# Mutating a minibinder against SsrA-binding protein

The target is SsrA-binding protein from Mycoplasma.

Target sequence: MRWIWIYQLIRIYLQNNKKQLYKYNVFRSYTAGIVLNSTVVGQILKGSINLSGSYGKIISSEIFLVNFASSKWKLLLNKKEIKQISDLVKKEKYVIIPESLFLKNRKIKVELSLCKYNRNYEKERDKKYKRSRRDKYSEDY

Starting binder: SKVENFREFLKILFPAIADYLAEHASIKKVEWYRDGTREFIDHLRASGIDDAMTRMEIRELEKFVASLNRLLERKRAEAAQ

Predicted complex (target, then binder):
């Protein structure tokens, strides 16, 4: 049975959120790096990696991929990109959704979509959800 | 291509795992991963699938087993000090 775990381990590369993104209007896309440091590798080996339902969160002027594993994954973006994303999230209420993982120049990358829920696809029910989640996310209104 | 992209991913992932195991894992834990990887190679060979993806996966998995065996030799030698 441990061979099934090895099978699952090497398939984390194939995960994507394309199905979820059909519900959103994508304004802009960014390419971010992921560092395979000791913490990230340890989480991969625990087998709790899921791109579905994950999102980008701005913490202390950095961007993290959260709800992807048992811990936050710091994303590598240049300072200009972080500022652009931060301003758009704060001012225009965009959300950051990881679309897929890929390779570029022998480094692991994630495609980030800066997007909003599609009004034409909407139901109005999720207005009751937004304030029930209490955390450190930017909730300035 | 899909096969080459996956091969490049494994070429990044497996050394990172080996480095993590060198730093954090017991001999028994490294043996567990090596034996599990061997079992997966056996499964792939028994499947009867003979395509470029499966051949690439087996080759990269065999390299990973070899790297774990080298790691085990080092850890066992250190334990004998």
């Amino acid at each position: 049975m441990r061979w099934i775990w090895i099978y699952q381990l090497i398939r984390i590369y194939l995960q994507n959120n394309k199905k979820q993104l059909y519900k959103y209007n994508v304004f802009r896309s960014y390419t971010a790096g992921i560092v395979l440091n000791s913490t990230v590798v340890g989480q991969i080996l625990k087998g709790s990696i899921n791109l579905s339902g994950s999102y980008g969160k701005i913490i202390s002027s950095e961007i993290f991929l959260v709800n992807f594993a048992s811990s936050k994954w710091k994303l590598l973006l240049n300072k200009k990109e972080i500022k652009q994303i931060s301003d758009l999230v704060k001012k225009e209420k965009y959300v950051i959704i990881p679309e897929s993982l890929f390779l570029k120049n022998r480094k692991i990358k994630v495609e980030l979509s800066l997007c909003k829920y599609n009004r034409n696809y909407e139901k109005e029910r999720d207005k009751k959800y937004k304030r029930s989640r209490r955390d450190k996310y930017s909730e300035d209104y | 291509s899909k096969v080459e992209n996956f091969r490049e991913f494994l070429k990044i992932l497996f050394p990172a795992i080996a480095d993590y195991l060198a730093e954090h894992a017991s001999i028994k834990k490294v043996e567990w991963y090596r034996d599990g990887t061997r079992e997966f190679i056996d499964h792939l060979r028994a499947s009867g699938i003979d395509d470029a993806m499966t051949r690439m996966e087996i080759r990269e998995l065999e390299k990973f087993v070899a790297s774990l065996n080298r790691l085990l030799e080092r850890k066992r030698a250190e334990a004998a000090q």

All structures and binding effects described here are computed predictions, not measurements.

## 1. Ile17 to Trp, Trp32 to Ala, His43 to Met

Each variant is built on and compared with the reference, the best binder so far. In the starting binder, Ile17 rests against target Leu9 and Leu45, Trp32 against Arg2 and Trp5, and His43 against Trp3.

Carrying these mutations, the binder is predicted to be much weaker than the reference. It has no reliable pose, so its contacts are unknown. Tryptophan may crowd position 17, while alanine gives up a broad aromatic surface.

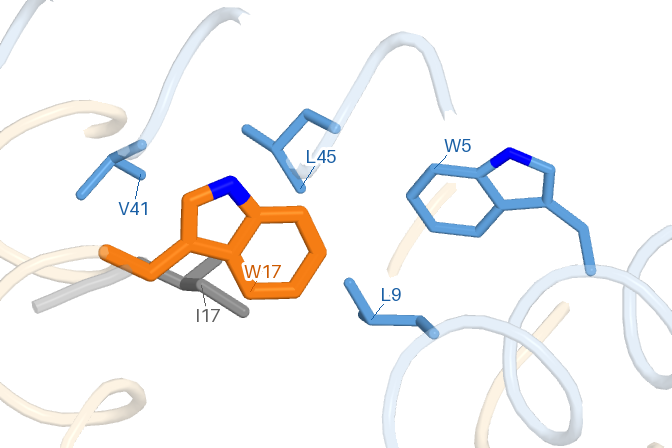
Ile17 to Trp, overlaid on the reference pose near Trp5, Leu9, Val41 and Leu45, with the old side chain gray, the new one orange and target residues blue. The close-ups each come from a single predicted structure, whose polar contacts are dashed; the description keeps to bonds found in a majority of the models.

## 2. Phe14 to Val, Gly36 to Gln

Binder Phe14 touches target Ile10, and Gly36 grazes Arg2, Trp3 and Ile6.

These mutations yield a far looser predicted binder, whose placement is uncertain. A glycine so near the target may leave little room for a side chain, though the lost ring could also matter.

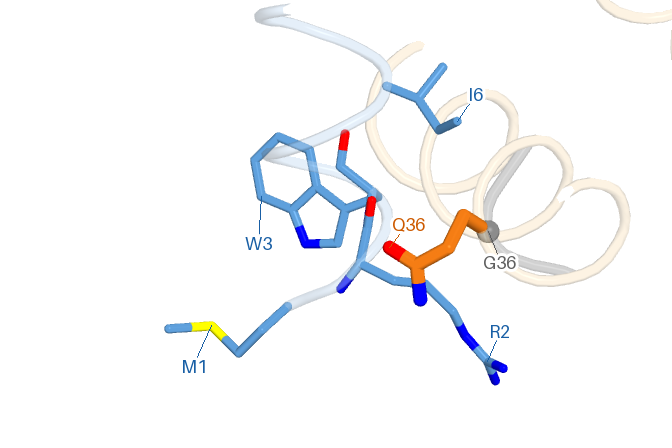
Gly36 to Gln, overlaid on the reference pose near target Arg2, Trp3 and Ile6.

## 3. Phe6 to Tyr, Phe40 to Tyr

Binder Phe6 lies against target Ile10 and Tyr13, and Phe40 against Trp3, Ile6, Tyr7 and Ile10.

Following these mutations, the binder is expected to bind much more weakly. No dependable pose emerges. Each ring gains a hydroxyl, which is costly to bury without a hydrogen-bond partner.

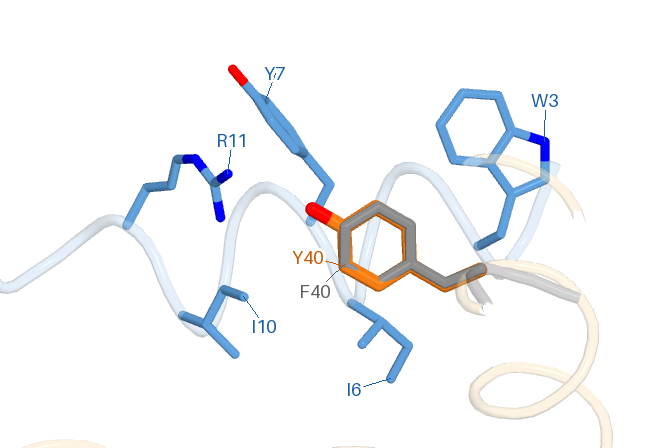
Phe40 to Tyr, overlaid on the reference pose near target Trp3, Ile6, Tyr7 and Ile10.

## 4. Leu21 to Val, Phe40 to Leu, His43 to Phe

Binder Leu21 brushes target Leu45, while Phe40 and His43 both meet Trp3.

The binder bearing these mutations is predicted to stick worse than the reference. Its position is unresolved. All the new residues are hydrophobic, which suggests that shape matters as well as greasiness.

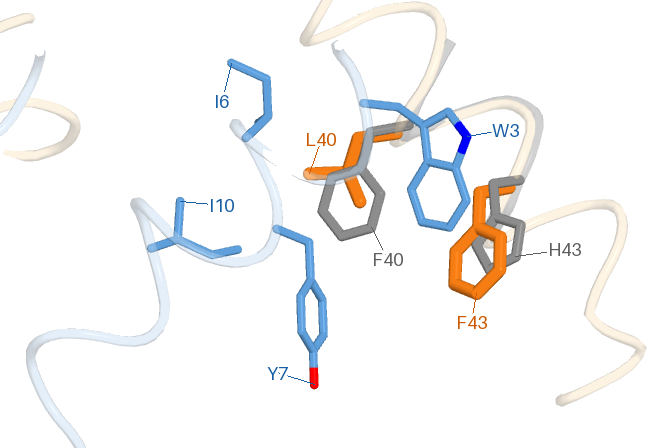
Phe40 to Leu and His43 to Phe, overlaid on the reference pose near target Trp3, Ile6, Tyr7 and Ile10.

## 5. Ala16 to Val, Phe40 to Trp

Binder Ala16 touches target Leu36, and Phe40 covers the patch around Trp3 and Ile6.

Carrying this pair, the binder is probably far weaker, and it cannot be placed with confidence. Either larger side chain may overfill its site, and valine also suits a helix less well than alanine.

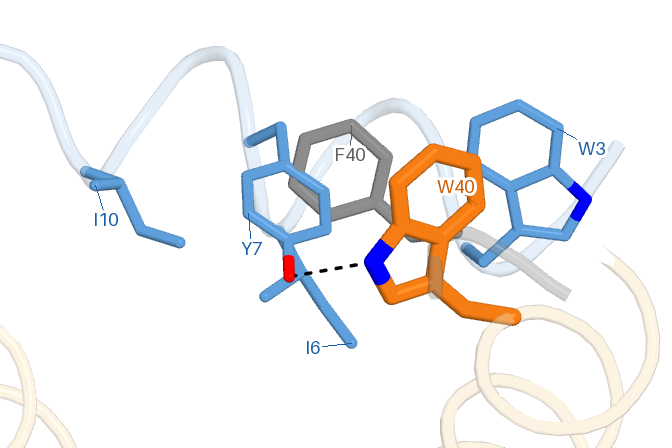
Phe40 to Trp, with target Trp3, Ile6, Tyr7 and Ile10.

## 6. Asn5 to Asp, Leu10 to Glu, Leu13 to Arg

Binder Asn5 skims target Tyr13 and Leu103, Leu10 touches Ile10, and Leu13 touches Leu9.

These mutations yield a looser predicted binder in a different pose. Asp5 has no lasting contact. Glu10 forms a backbone hydrogen bond with target Arg11 and a salt bridge with Lys104. Arg13 lies against target Tyr13 and pairs with Glu99 and Glu111, but sits near the like-charged Lys18. The new salt bridges apparently do not repay the lost hydrophobic fit.

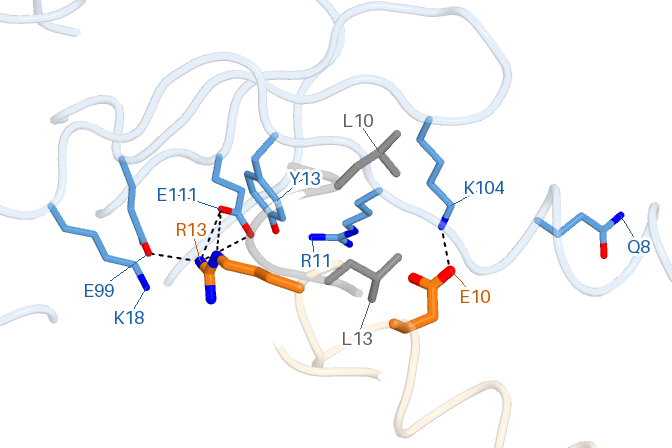
Leu13 to Arg and Leu10 to Glu, with the old binder overlaid on the new pose near target Arg11, Tyr13, Lys18, Glu99, Lys104 and Glu111.

## 7. Glu8 to Gln, Phe14 to Tyr, Glu39 to Leu

Binder Glu8 forms a salt bridge with target Arg106, and Phe14 touches Ile10. Glu39 pairs with Arg2 and leans on Trp3.

Following these mutations, predicted binding is weaker, with no trustworthy pose. Removing the acidic partners of both arginines is a plausible cause, as is the added hydroxyl.

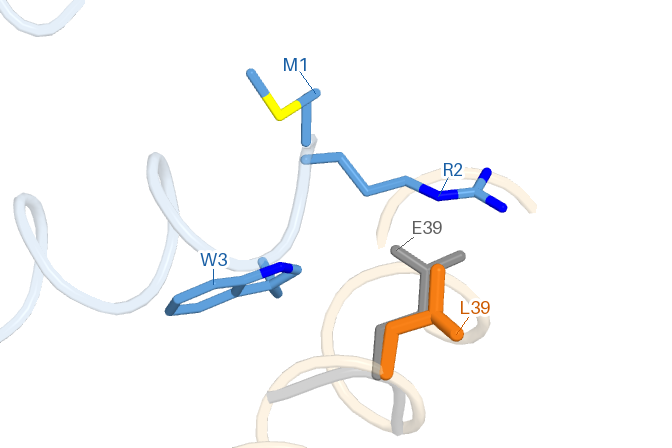
Glu39 to Leu, overlaid on the reference pose near target Met1, Arg2 and Trp3.

## 8. Phe6 to Tyr, Phe9 to Leu

Binder Phe6 meets target Ile10 and Tyr13, while Phe9 nestles against Ile12, Tyr13 and Ile108.

The binder bearing this pair is expected to stick far worse. Its pose is undetermined. Leucine may underfill the site of Phe9, but Tyr6 also appears in variant 3 and could be responsible.

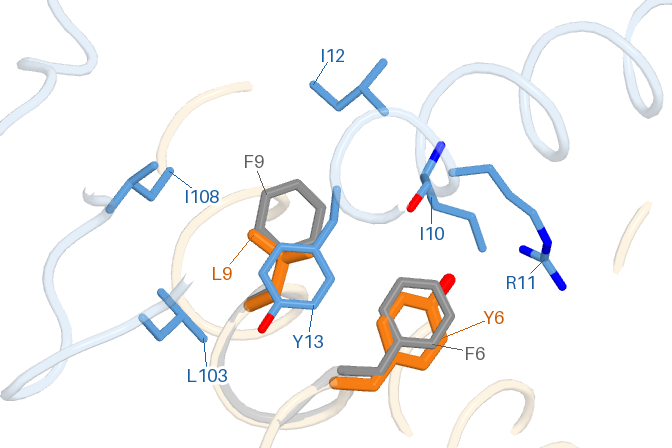
Phe9 to Leu and Phe6 to Tyr, overlaid on the reference pose near target Ile10, Ile12, Tyr13 and Ile108.

## 9. Phe6 to Asn, Phe14 to Tyr, Glu39 to Asp

Both binder phenylalanines touch target Ile10, and Glu39 pairs with Arg2.

Carrying these mutations, the binder is probably much weaker. No clear pose is found. Polar groups may be unwelcome beside Ile10, and aspartate keeps the charge but may fall short of Arg2.

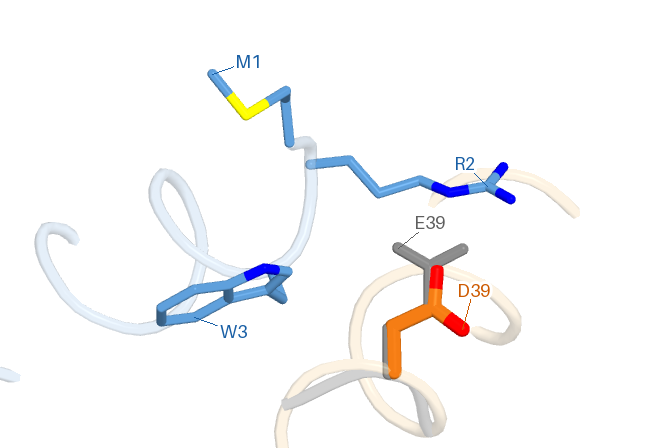
Glu39 to Asp, overlaid on the reference pose near target Met1, Arg2 and Trp3.

## 10. Asn5 to Asp, Lys11 to Glu, Leu13 to Val

Binder Asn5 grazes target Tyr13 and Leu103, Lys11 sits near the similarly charged Arg106, and Leu13 touches Leu9.

These mutations yield a far tighter predicted binder, which becomes the reference. Glu11 forms a salt bridge with Arg106, while Asp5 and Val13 keep their predecessors' contacts. Elsewhere, binder Phe9 gains target Leu9, Ile17 shifts from Leu9 to Trp5, and Thr37 reaches Ile6, while Trp32 leaves Trp5. Turning repulsion into attraction is the likeliest explanation, although no variant tests Glu11 alone.

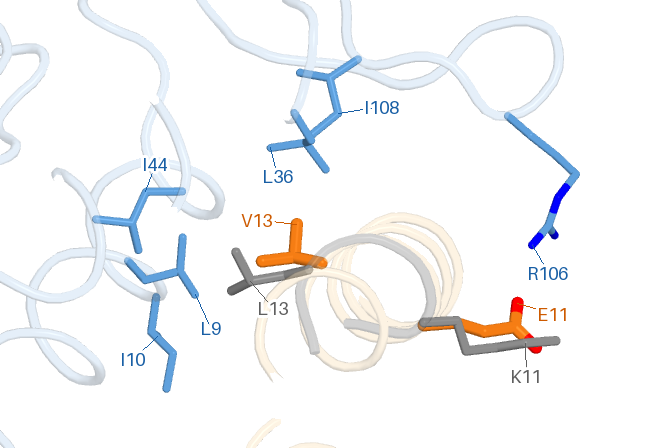
Leu13 to Val and Lys11 to Glu, with target Leu9, Leu36, Arg106 and Ile108.

## 11. Phe6 to Tyr, Phe40 to Leu

Binder Phe6 still meets target Ile10 and Tyr13, and Phe40 the patch around Trp3 and Ile6.

Following these mutations, the binder is expected to bind far more weakly, and its placement is unreliable. Both recur from earlier losing variants, suggesting that the added salt bridge cannot offset a poor hydrophobic fit.

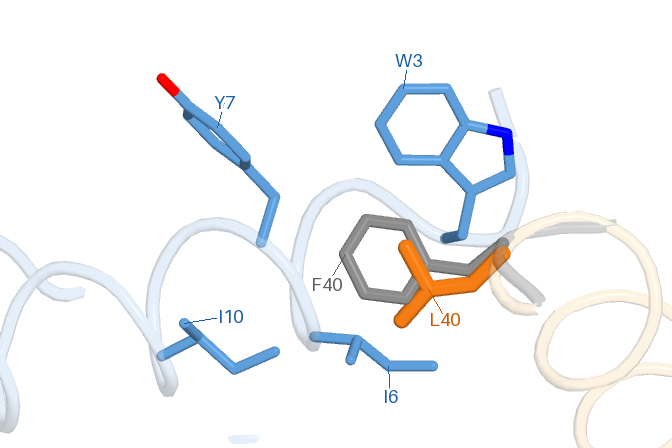
Phe40 to Leu, overlaid on the reference pose near target Trp3, Ile6, Tyr7 and Ile10.

## 12. Phe14 to Tyr, Tyr33 to Asp, Glu39 to Met

Binder Phe14 now only brushes target Trp5 and Leu9. Tyr33 rests against Trp5 and Leu45, and Glu39 pairs with Arg2.

The binder bearing these mutations is predicted to stick much worse, with no settled pose. Aspartate would put a charge against hydrophobic residues, and methionine cannot keep the salt bridge. Either could hurt, as could Tyr14.

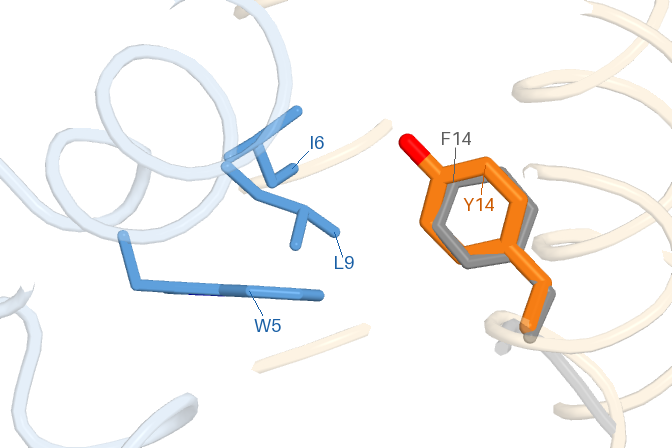
Phe14 to Tyr, overlaid on the reference pose near target Trp5, Ile6 and Leu9.

## 13. Phe9 to Met, Ile12 to Glu

Binder Phe9 sits among target Leu9, Tyr13, Leu103 and Ile108. Ile12 lies against Leu103 and Arg106.

Carrying this pair, the binder is probably far weaker. The pose is too uncertain to read. Glutamate near an arginine might seem attractive, but this position may need a nonpolar surface, and flexible methionine may replace a rigid ring poorly.

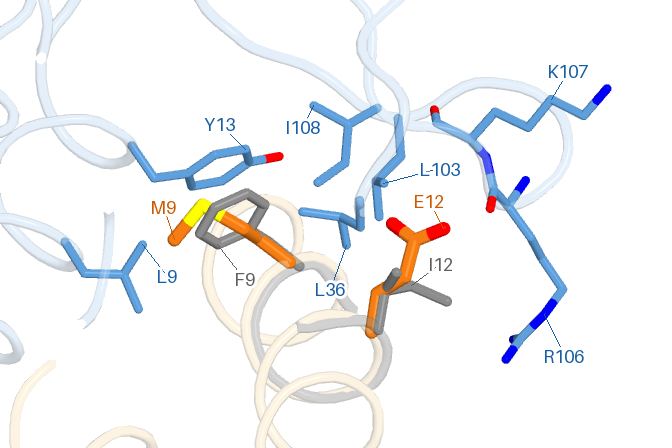
Phe9 to Met and Ile12 to Glu, overlaid on the reference pose near target Leu9, Tyr13, Leu103, Arg106 and Ile108.

## 14. Phe6 to Leu, Glu78 to Ala

Binder Phe6 touches target Ile10 and Tyr13, while Glu78 has no lasting contact.

These mutations yield a tighter predicted binder, the new reference. Leu6 meets target Tyr13 and Leu14, and Ala78 stays off the interface. Binder Phe14 settles against target Trp5, though Asp35 loses a salt bridge with Arg2. Leucine may fit better while staying nonpolar, but an indirect contribution from Ala78 cannot be excluded.

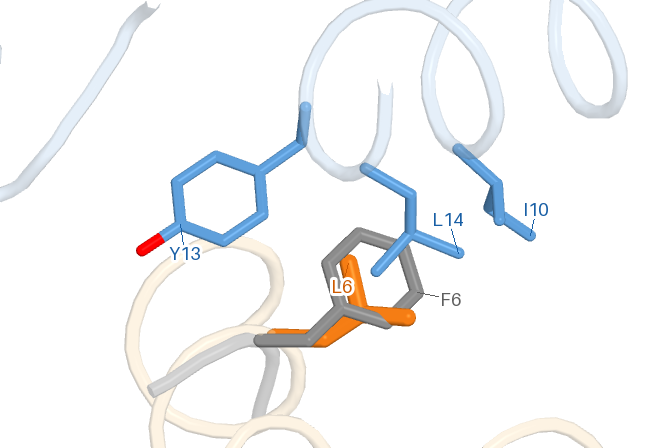
Phe6 to Leu, with target Ile10, Tyr13 and Leu14.

## 15. Leu6 to Gln, Phe9 to Trp

Binder Leu6 meets target Tyr13 and Leu14, and Phe9 sits among Leu9, Tyr13, Leu103 and Ile108.

Following these mutations, predicted binding is much weaker. Gln6 and Trp9 hydrogen-bond to the backbone of target Ile10 and Leu9, respectively. Both touch Tyr13, and Trp9 also reaches Ile12, Leu103 and Ile108. Binder Phe14 and Ile17 lose target Trp5, although Trp32 regains it. The hydrogen bonds seem not to compensate for the rearranged packing.

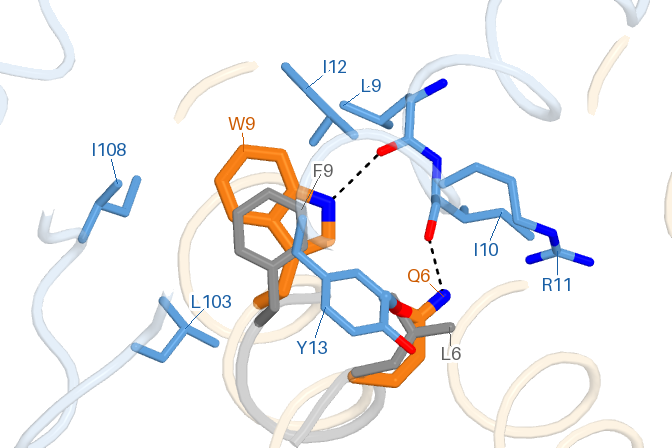
Phe9 to Trp and Leu6 to Gln, with target Leu9, Ile10, Ile12, Tyr13, Leu103 and Ile108.

## 16. Ile17 to Val, Lys28 to Pro, Asp42 to Glu

Binder Ile17 rests against target Trp5, Val41 and Leu45. Lys28 and Asp42 make no steady contact.

The binder bearing these mutations is predicted to stick better and becomes the reference. Val17 keeps the same partners, and Pro28 and Glu42 remain off the interface. Binder Asp5 gains a hydrogen bond to target Tyr13, and Leu6 meets Ile10. The smaller valine may let the helix settle, but the contacts do not reveal which mutation helps.

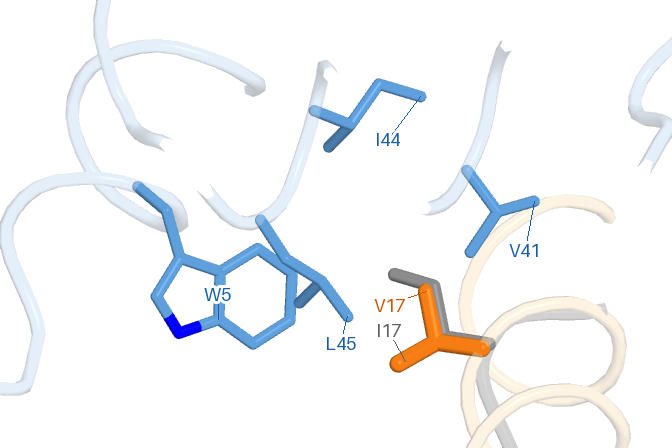
Ile17 to Val, with target Trp5, Val41, Ile44 and Leu45.

## 17. Leu6 to Val, Glu8 to Pro

Binder Leu6 touches target Ile10 and Tyr13. Glu8 leans on Leu103 and pairs with Arg106.

Carrying this pair, the binder is probably far weaker, and no reliable pose emerges. Proline removes the salt bridge and likely distorts the first helix, while valine may be too short.

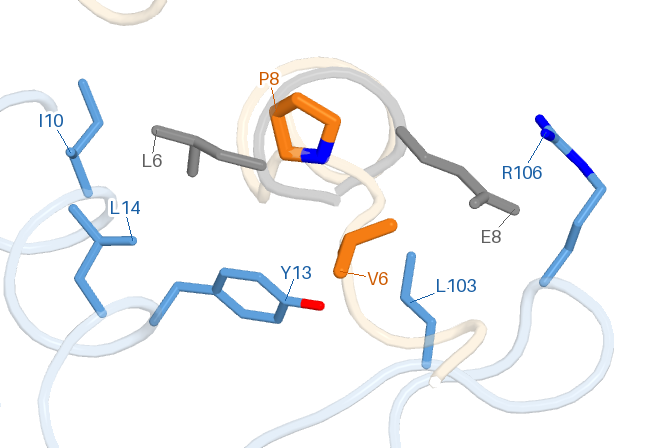
Leu6 to Val and Glu8 to Pro, overlaid on the reference pose near target Ile10, Tyr13, Leu103 and Arg106.

## What the target wants

The best design is variant 16, which also carries the mutations of variants 10 and 14. It has a confidently modelled interface and is predicted to bind far better than the starting binder.

Final binder: SKVEDLREFLEIVFPAVADYLAEHASIPKVEWYRDGTREFIEHLRASGIDDAMTRMEIRELEKFVASLNRLLERKRAAAAQ

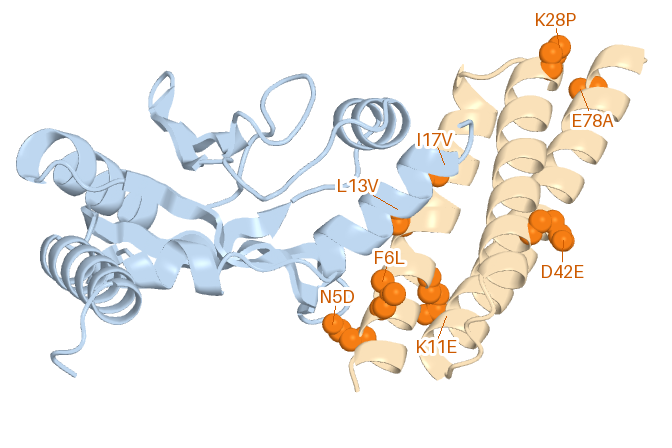
The final complex, with the target pale blue, the binder pale orange and side chains that differ from the start as orange spheres.

The predictions favor a closely fitted hydrophobic face. On the binder's first helix, that means Leu6 against target Ile10 and Tyr13, Phe9 among Leu9, Tyr13, Leu103 and Ile108, Ile12 against Leu103, and Phe14 against Trp5. Small nonpolar residues suit positions 13, 16 and 17, and binder Tyr20 covers target Val41, Gly42 and Leu45. On the second helix, aromatic Tyr33 meets target Trp5 and Leu45, and Phe40 meets Trp3 and Ile6. Every variant replacing Phe9, Phe14 or Phe40 fares worse, though always alongside other mutations.

Around this face, the predictions favor acidic side chains: binder Glu8 and Glu11 for target Arg106, Glu39 for Arg2, and Asp5 for a hydrogen bond to Tyr13. They argue against positive charge beside Arg106, polar groups in the hydrophobic patches, extra bulk at positions 9, 17, 36 and 40, and proline within the first helix.